# Tuning a nanobody against a NIPSNAP domain protein

The target was a NIPSNAP domain-containing protein from Burkholderiaceae.

Target sequence: MIVEIRTYTCRVGSVPLFLEAYEKEGLPLQREYLGEPIGWFVSEVGSLNEVVHLWRFEDMADRETRRAAMQQDERWRTFLRSMAASNHLISQESSIYRPTSFSKMQ

Starting nanobody, numbered sequentially along the chain: QLQLVESGGGLVQAGGSLRLSCTASGSTYRMGWFRQGPGKEREFVASIDVDSGRTYYVDSVKGRFTISRDNAKNTLYLQMNSLKSEDTAVYYCAAVEDRSFGDYDHWGKGTRVTVSS

The predicted pose of the binder on its target:
């Protein structure tokens, strides 16, 4: 099992609009291909205008297979073009972790 | 603009071997092989993380295929052994150029592999 952590930095004031677009159009497609996320979070304190979302996969091959399938879907590509045009997102990062032996999530 | 050029495809008999190559024109953070068989959707085959050297495989190719990279030449390899007819596909090299993005944003044009019985 692995966890992918995606960290998105939005323009000041854009987080509500960014989240609305994802909840309405992006997340349903993500659920179709990737399943239910571990969670979606916004910064409460620290680096403001930051959104973090976490995804569970069986292994790296599962992650590569399911994300590649989603990225080939024209509905997803249309959503990404809309998000690029909105200019809500400044930057994004993706990091992938495996659990330690003492993690309850395995 | 990052470019990926595959080579090494061809016709081979079942049980045989082929080695695919993919040369990248610039820096990459992760590279992989995908394939698309006749009438099928494109599927993941194998990937390698450039920094750690860790490799990943779909179950159907484990023990038969080996992904590797020559960092000095920016060249990705796929050694395919014990080939089966179900391995017949166009094989695509793919790369993650931007470490922060984490998704394959560059694709080669593909090289055809045909496995005859």

Every structure and every effect on binding described here was predicted by computer, not measured.

## CDR3 and the target's helical face

The first trial made the changes S100L and Y104N in CDR3, the binder's third binding loop, and ranked far lower than the starting design. Binder Y104 had rested against E64 on a target helix and hydrogen-bonded to it, while S100 had only grazed the target strand at Q92–S94. The variant could not be placed reliably on the target. Losing the tyrosine ring was a plausible cause, but so was putting an oily leucine beside a polar strand.

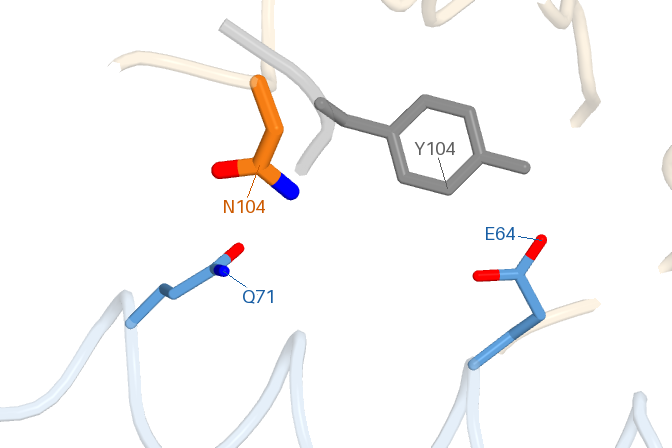
Y104N near target E64 and Q71, with the old side chain in gray, the new one in orange and target residues in blue. Each close-up shows one of several predicted models, with close polar atoms joined by dashes; the text goes by what most predictions agree on, which may be fewer bonds.

G102D, tried alone, was predicted to impair binding severely. The backbone of binder G102 had hydrogen-bonded to target R63, and with aspartate there, no convincing complex emerged. Glycine fits tight spaces and unusual backbone angles, so this version of the loop may have been unable to accommodate a side chain.

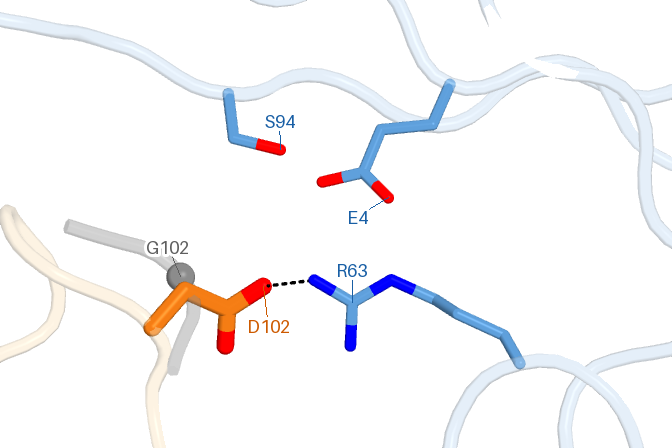
G102D with target E4, R63 and S94.

The next trial paired Y56M, at the edge of CDR2, with R99Y in CDR3, and predicted affinity was much lower. Binder Y56 had leaned on target M60, whereas R99 had hardly reached target S94. Aromatic rings pair well with methionine, and a flexible chain may have been a poor substitute at 56. The variant's position was too uncertain to show which change mattered.

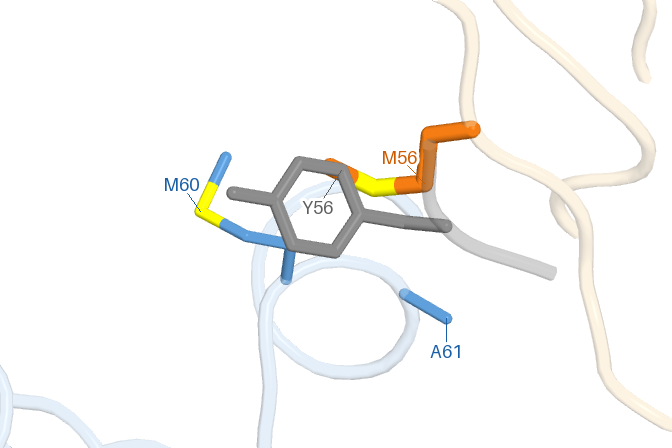
Y56M beside target M60 and A61.

With F101L and D103Q, the nanobody was expected to be a far weaker binder. Its D103 had formed salt bridges with target R6, R63 and R67 and a hydrogen bond with Q71. Its F101 had lain against target Q92, with a backbone hydrogen bond to R6. No dependable pose was found, but neutral glutamine cannot balance a cluster of arginines, which made D103Q the likelier suspect.

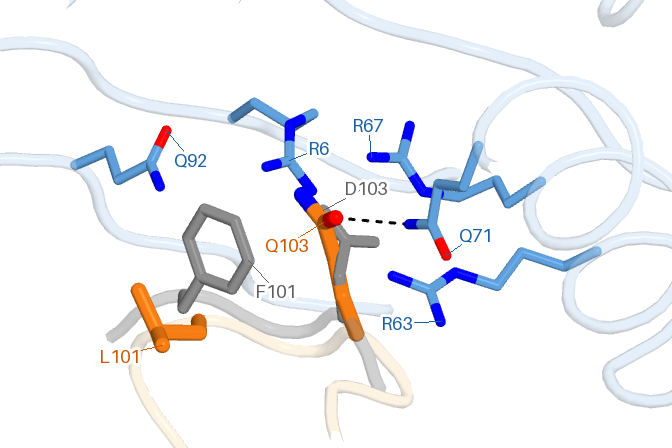
D103Q and F101L among target R6, R63, R67, Q71 and Q92.

## The loop between the target's helix and strands

F101S on its own ranked higher, and this variant replaced the starting design as the parent sequence, the one on which further changes were made. Serine kept the backbone hydrogen bond to target R6 and gave up the contact with Q92. Meanwhile, binder R99 engaged the target strand through a salt bridge to E93, a backbone-to-backbone hydrogen bond with S94 and a hydrogen bond to S95. Removing the bulky ring seemed to let the loop settle along that strand.

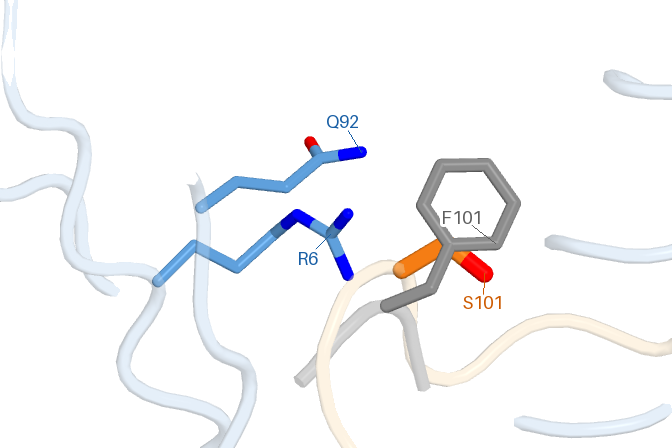
F101S with target R6 and Q92.

A trial combining R30S in CDR1 with V96I and R99K in CDR3 was expected to hurt badly. Binder R30 had lain against target M60 and E64, forming a salt bridge with the latter. In the variant the nanobody shifted, and its S30 hydrogen-bonded to target R77 instead. Binder K99 left the strand and merely brushed target R67, A68 and Q71, while I96 gained only a faint contact with target L80. Binder S47 also lost its hydrogen bond to target E64. The new contacts were apparently a poor trade for those lost on both helix and strand.

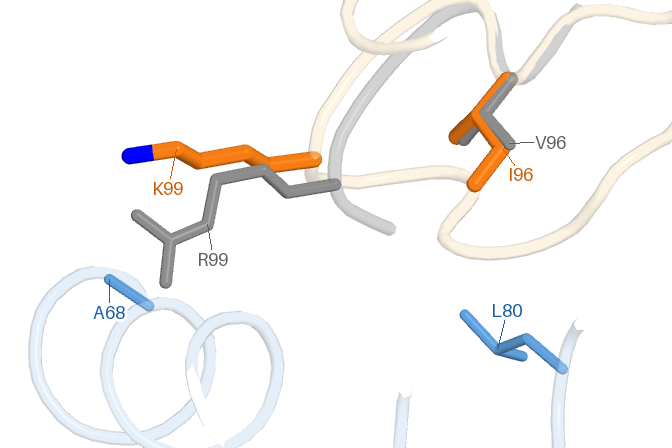
R99K and V96I with target A68 and L80.

G102D was then tried next to the new S101, and it ranked about level with the parent sequence, so it was not kept. The aspartate formed salt bridges with target R6 and R67, and its backbone hydrogen-bonded to R6 instead of R63. Possibly offsetting those gains, binder S101 lost its own bond to R6, and binder D103 came close to the similarly charged target E64. The same change had fared very poorly next to F101, so tolerance at 102 depended on its neighbor.

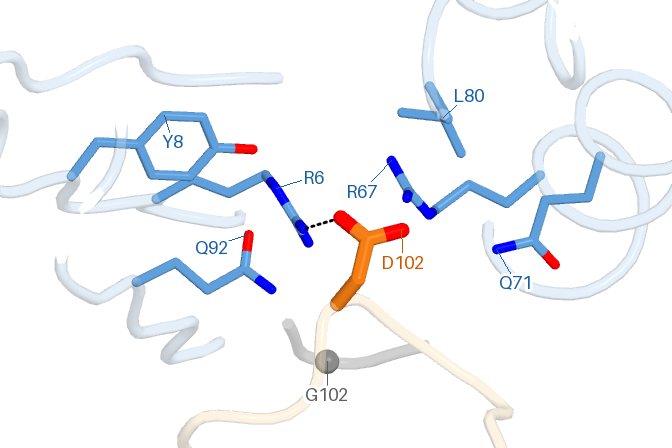
G102D among target R6, Y8, R67, Q71, L80 and Q92.

## Contacts around target E64 and E93

R30Y together with S100A gave a much lower predicted affinity, and the variant had no trustworthy placement. Tyrosine could not reproduce the salt bridge from binder R30 to target E64, while binder S100 had only skimmed the strand. That pointed toward position 30, although this trial did not separate the changes.

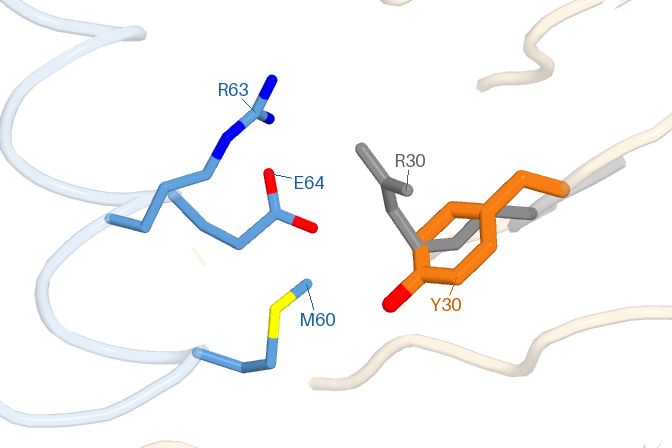
R30Y beside target M60, R63 and E64.

The combination of Y56Q, S100D and G102M ranked far below the parent sequence. Without a reliable model of the complex, only the old contacts offered clues. The binder lost the ring that had rested on target M60, acquired a negative charge near target E93, and put a long hydrophobic side chain where glycine had bonded to target R63. Any of these could have contributed.

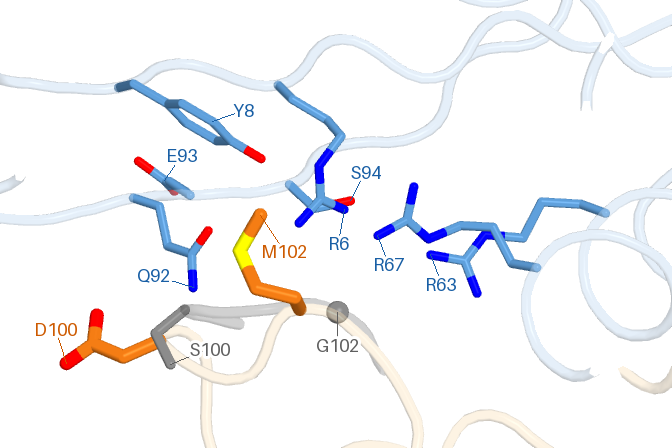
G102M and S100D near target R6, R63, R67 and Q92–S94.

R99N with S100N left predicted affinity essentially unchanged, and the parent sequence stayed as it was. Binder N99 lost the links to target E93 and S95 but kept the backbone pairing with S94, while N100 added a backbone pairing with target E93. The salt bridge at 99 therefore looked replaceable, at least when the loop's main chain stayed bonded to the strand.

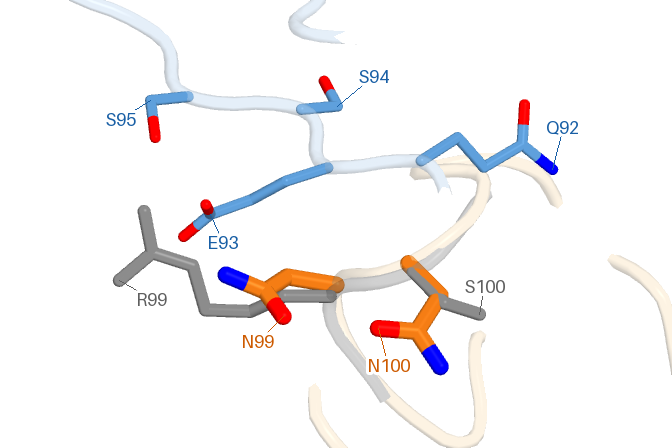
R99N and S100N along target Q92, E93, S94 and S95.

Changing R99S and D103N together was predicted to impair binding greatly. Binder S99 retained only a slight touch on target S94, although the backbone of binder S100 took over the pairing there. N103 hydrogen-bonded to target R67 and Q71, but the salt bridges to R63 and R67 were gone. Asparagine is close to aspartate in shape, and the previous trial had tolerated losing R99, so the missing charge at 103 was the more likely explanation.

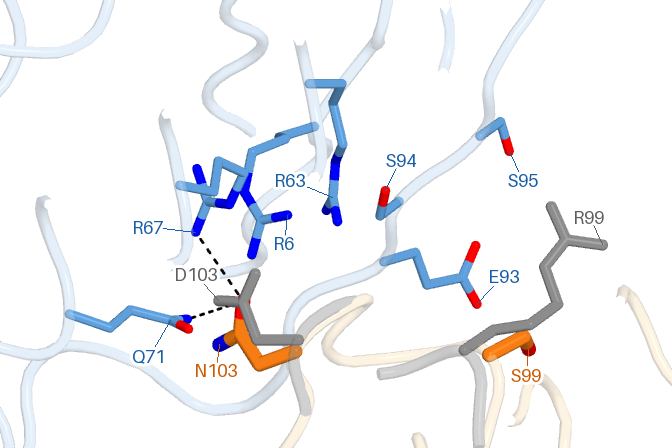
D103N and R99S with target R6, R63, R67, Q71 and E93–S95.

A variant carrying R30V, R99T and S101D was expected to be a much weaker binder. It could not be docked with any certainty. The changes removed the binder arginines that had paired with target E64 and E93 and added an acid to the loop, which may have spoiled the charge match across the interface.

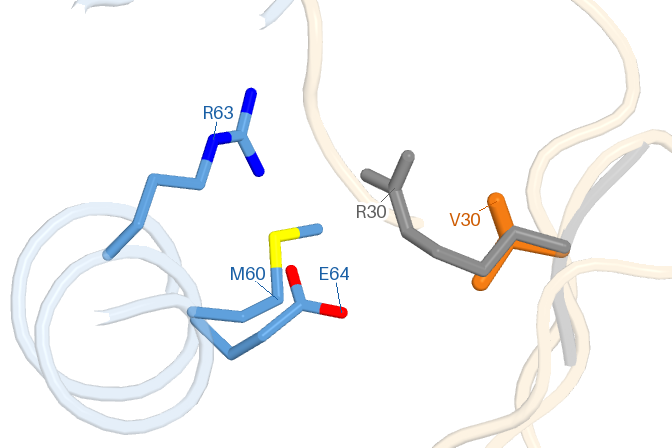
R30V near target M60, R63 and E64.

S47N, a lone change at the base of CDR2, ranked lower. Asparagine still hydrogen-bonded to target E64, and binder F34, F44 and V58 even gained contacts with target E64, T65 and A61, respectively. However, binder R30 lost its salt bridge to E64 and its contact with M60. The larger side chain may have displaced that arginine, at a cost that neither the new contacts nor its retreat from the positive target R63 repaid.

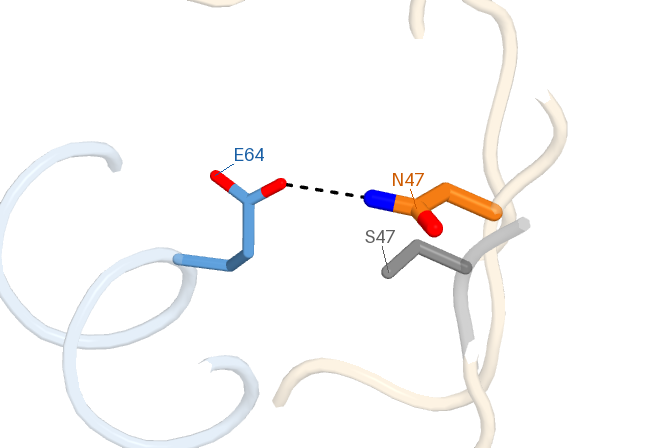
S47N beside target E64.

## The target's arginine cluster and M60

The next trial brought D98S, S100Q and G102D together, and the set was predicted to improve binding, so it became the parent sequence. Binder D102 traded glycine's backbone bond to target R63 for one to R6, formed salt bridges with R6 and R67, and this time also hydrogen-bonded to Q71. Binder position 98 had no lasting contact before or after, and position 100 still only grazed the strand.

Elsewhere the effects were mixed. Binder R42 gained a backbone hydrogen bond to target Q72 but approached the positive R77, binder D103 neared target E64, and binder S101 and F44 let go of target R6 and T65. Since G102D alone had been neutral on the same parent sequence, the gain needed at least one of its companions, which perhaps adjusted the loop's shape or net charge.

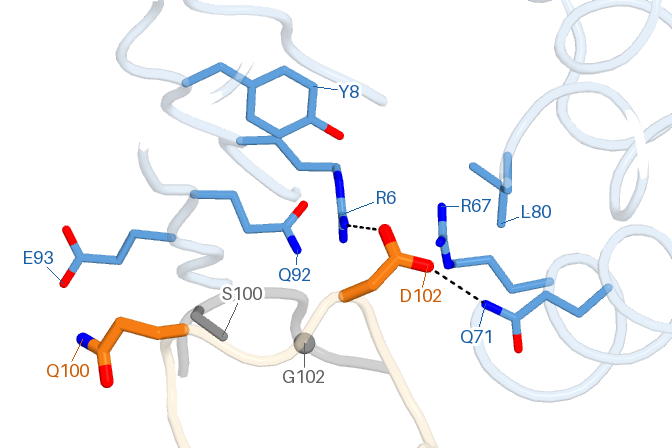
G102D and S100Q with target R6, R67, Q71, Q92 and E93.

With Y56F, R99K and D102Y, predicted affinity fell far below that of the new parent sequence. Binder F56 still rested on target M60, but the nanobody moved and K99 had no stable contact with the target. Y102 made a backbone hydrogen bond to target R63 in place of the aspartate's links to R6, R67 and Q71. Fresh backbone bonds from binder Q100 and S101 to target S94 and R6 apparently did not make up for the lost salt bridges.

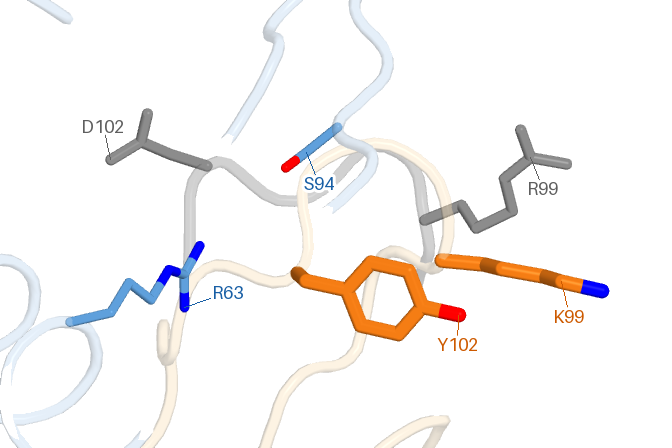
D102Y and R99K with target R63 and S94.

D51N and Y56W, in and beside CDR2, were expected to help, and both were kept. Binder W56 lay against target M60 as tyrosine had, while position 51 made no persistent contact in either form. Binder D103 lost some close packing against target R67 and Q71. The contacts did not explain the gain, though the broader ring may have covered the methionine better, or removing a negative charge may have acted indirectly.

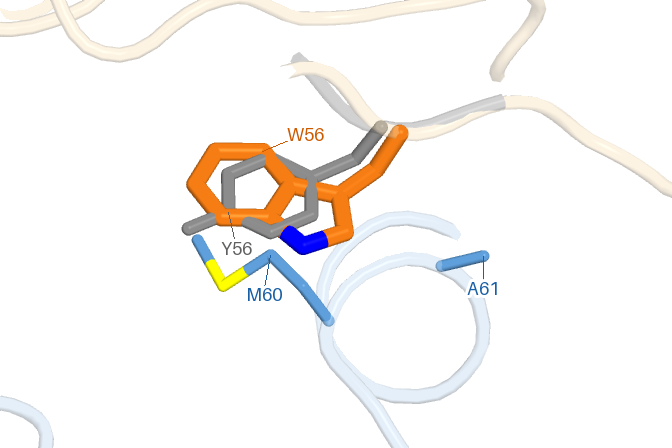
Y56W beside target M60 and A61.

## The whole interface

The best design carried D51N, Y56W, D98S, S100Q, F101S and G102D. It ranked far higher than the starting nanobody, and its interface was predicted with confidence.

Final sequence: QLQLVESGGGLVQAGGSLRLSCTASGSTYRMGWFRQGPGKEREFVASIDVNSGRTWYVDSVKGRFTISRDNAKNTLYLQMNSLKSEDTAVYYCAAVESRQSDDYDHWGKGTRVTVSS

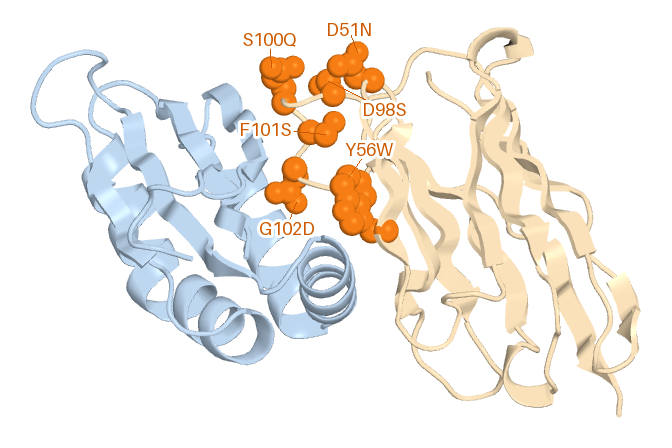
The final complex, with the target in pale blue, the binder in pale orange and side chains that differ from the start as orange spheres.

Against this target, the predictions favored negative charge facing the cluster of R6, R63 and R67. That meant aspartate at binder position 103, where both trials that included a neutral amide ranked far lower. Another aspartate suited position 102 only in context: it was tolerated once F101 had become a small serine, and was part of a gain alongside S98 and Q100.

On the target's helix, the predictions favored binder R30, a small S47 and Y104 gathered around target E64, with an aromatic ring at binder 56, tryptophan in the best design, against target M60. Along the target's E93–S95 strand they favored backbone pairing from binder position 99, supplied by arginine or, about equally well, by asparagines at 99 and 100.

The clearest things to avoid were phenylalanine at binder 101, especially next to D102, and asparagine at 47. Replacing binder R30, D103 or Y104, or losing the ring at 56, also went with much lower predicted affinity, though those changes were only ever tried in combination with others.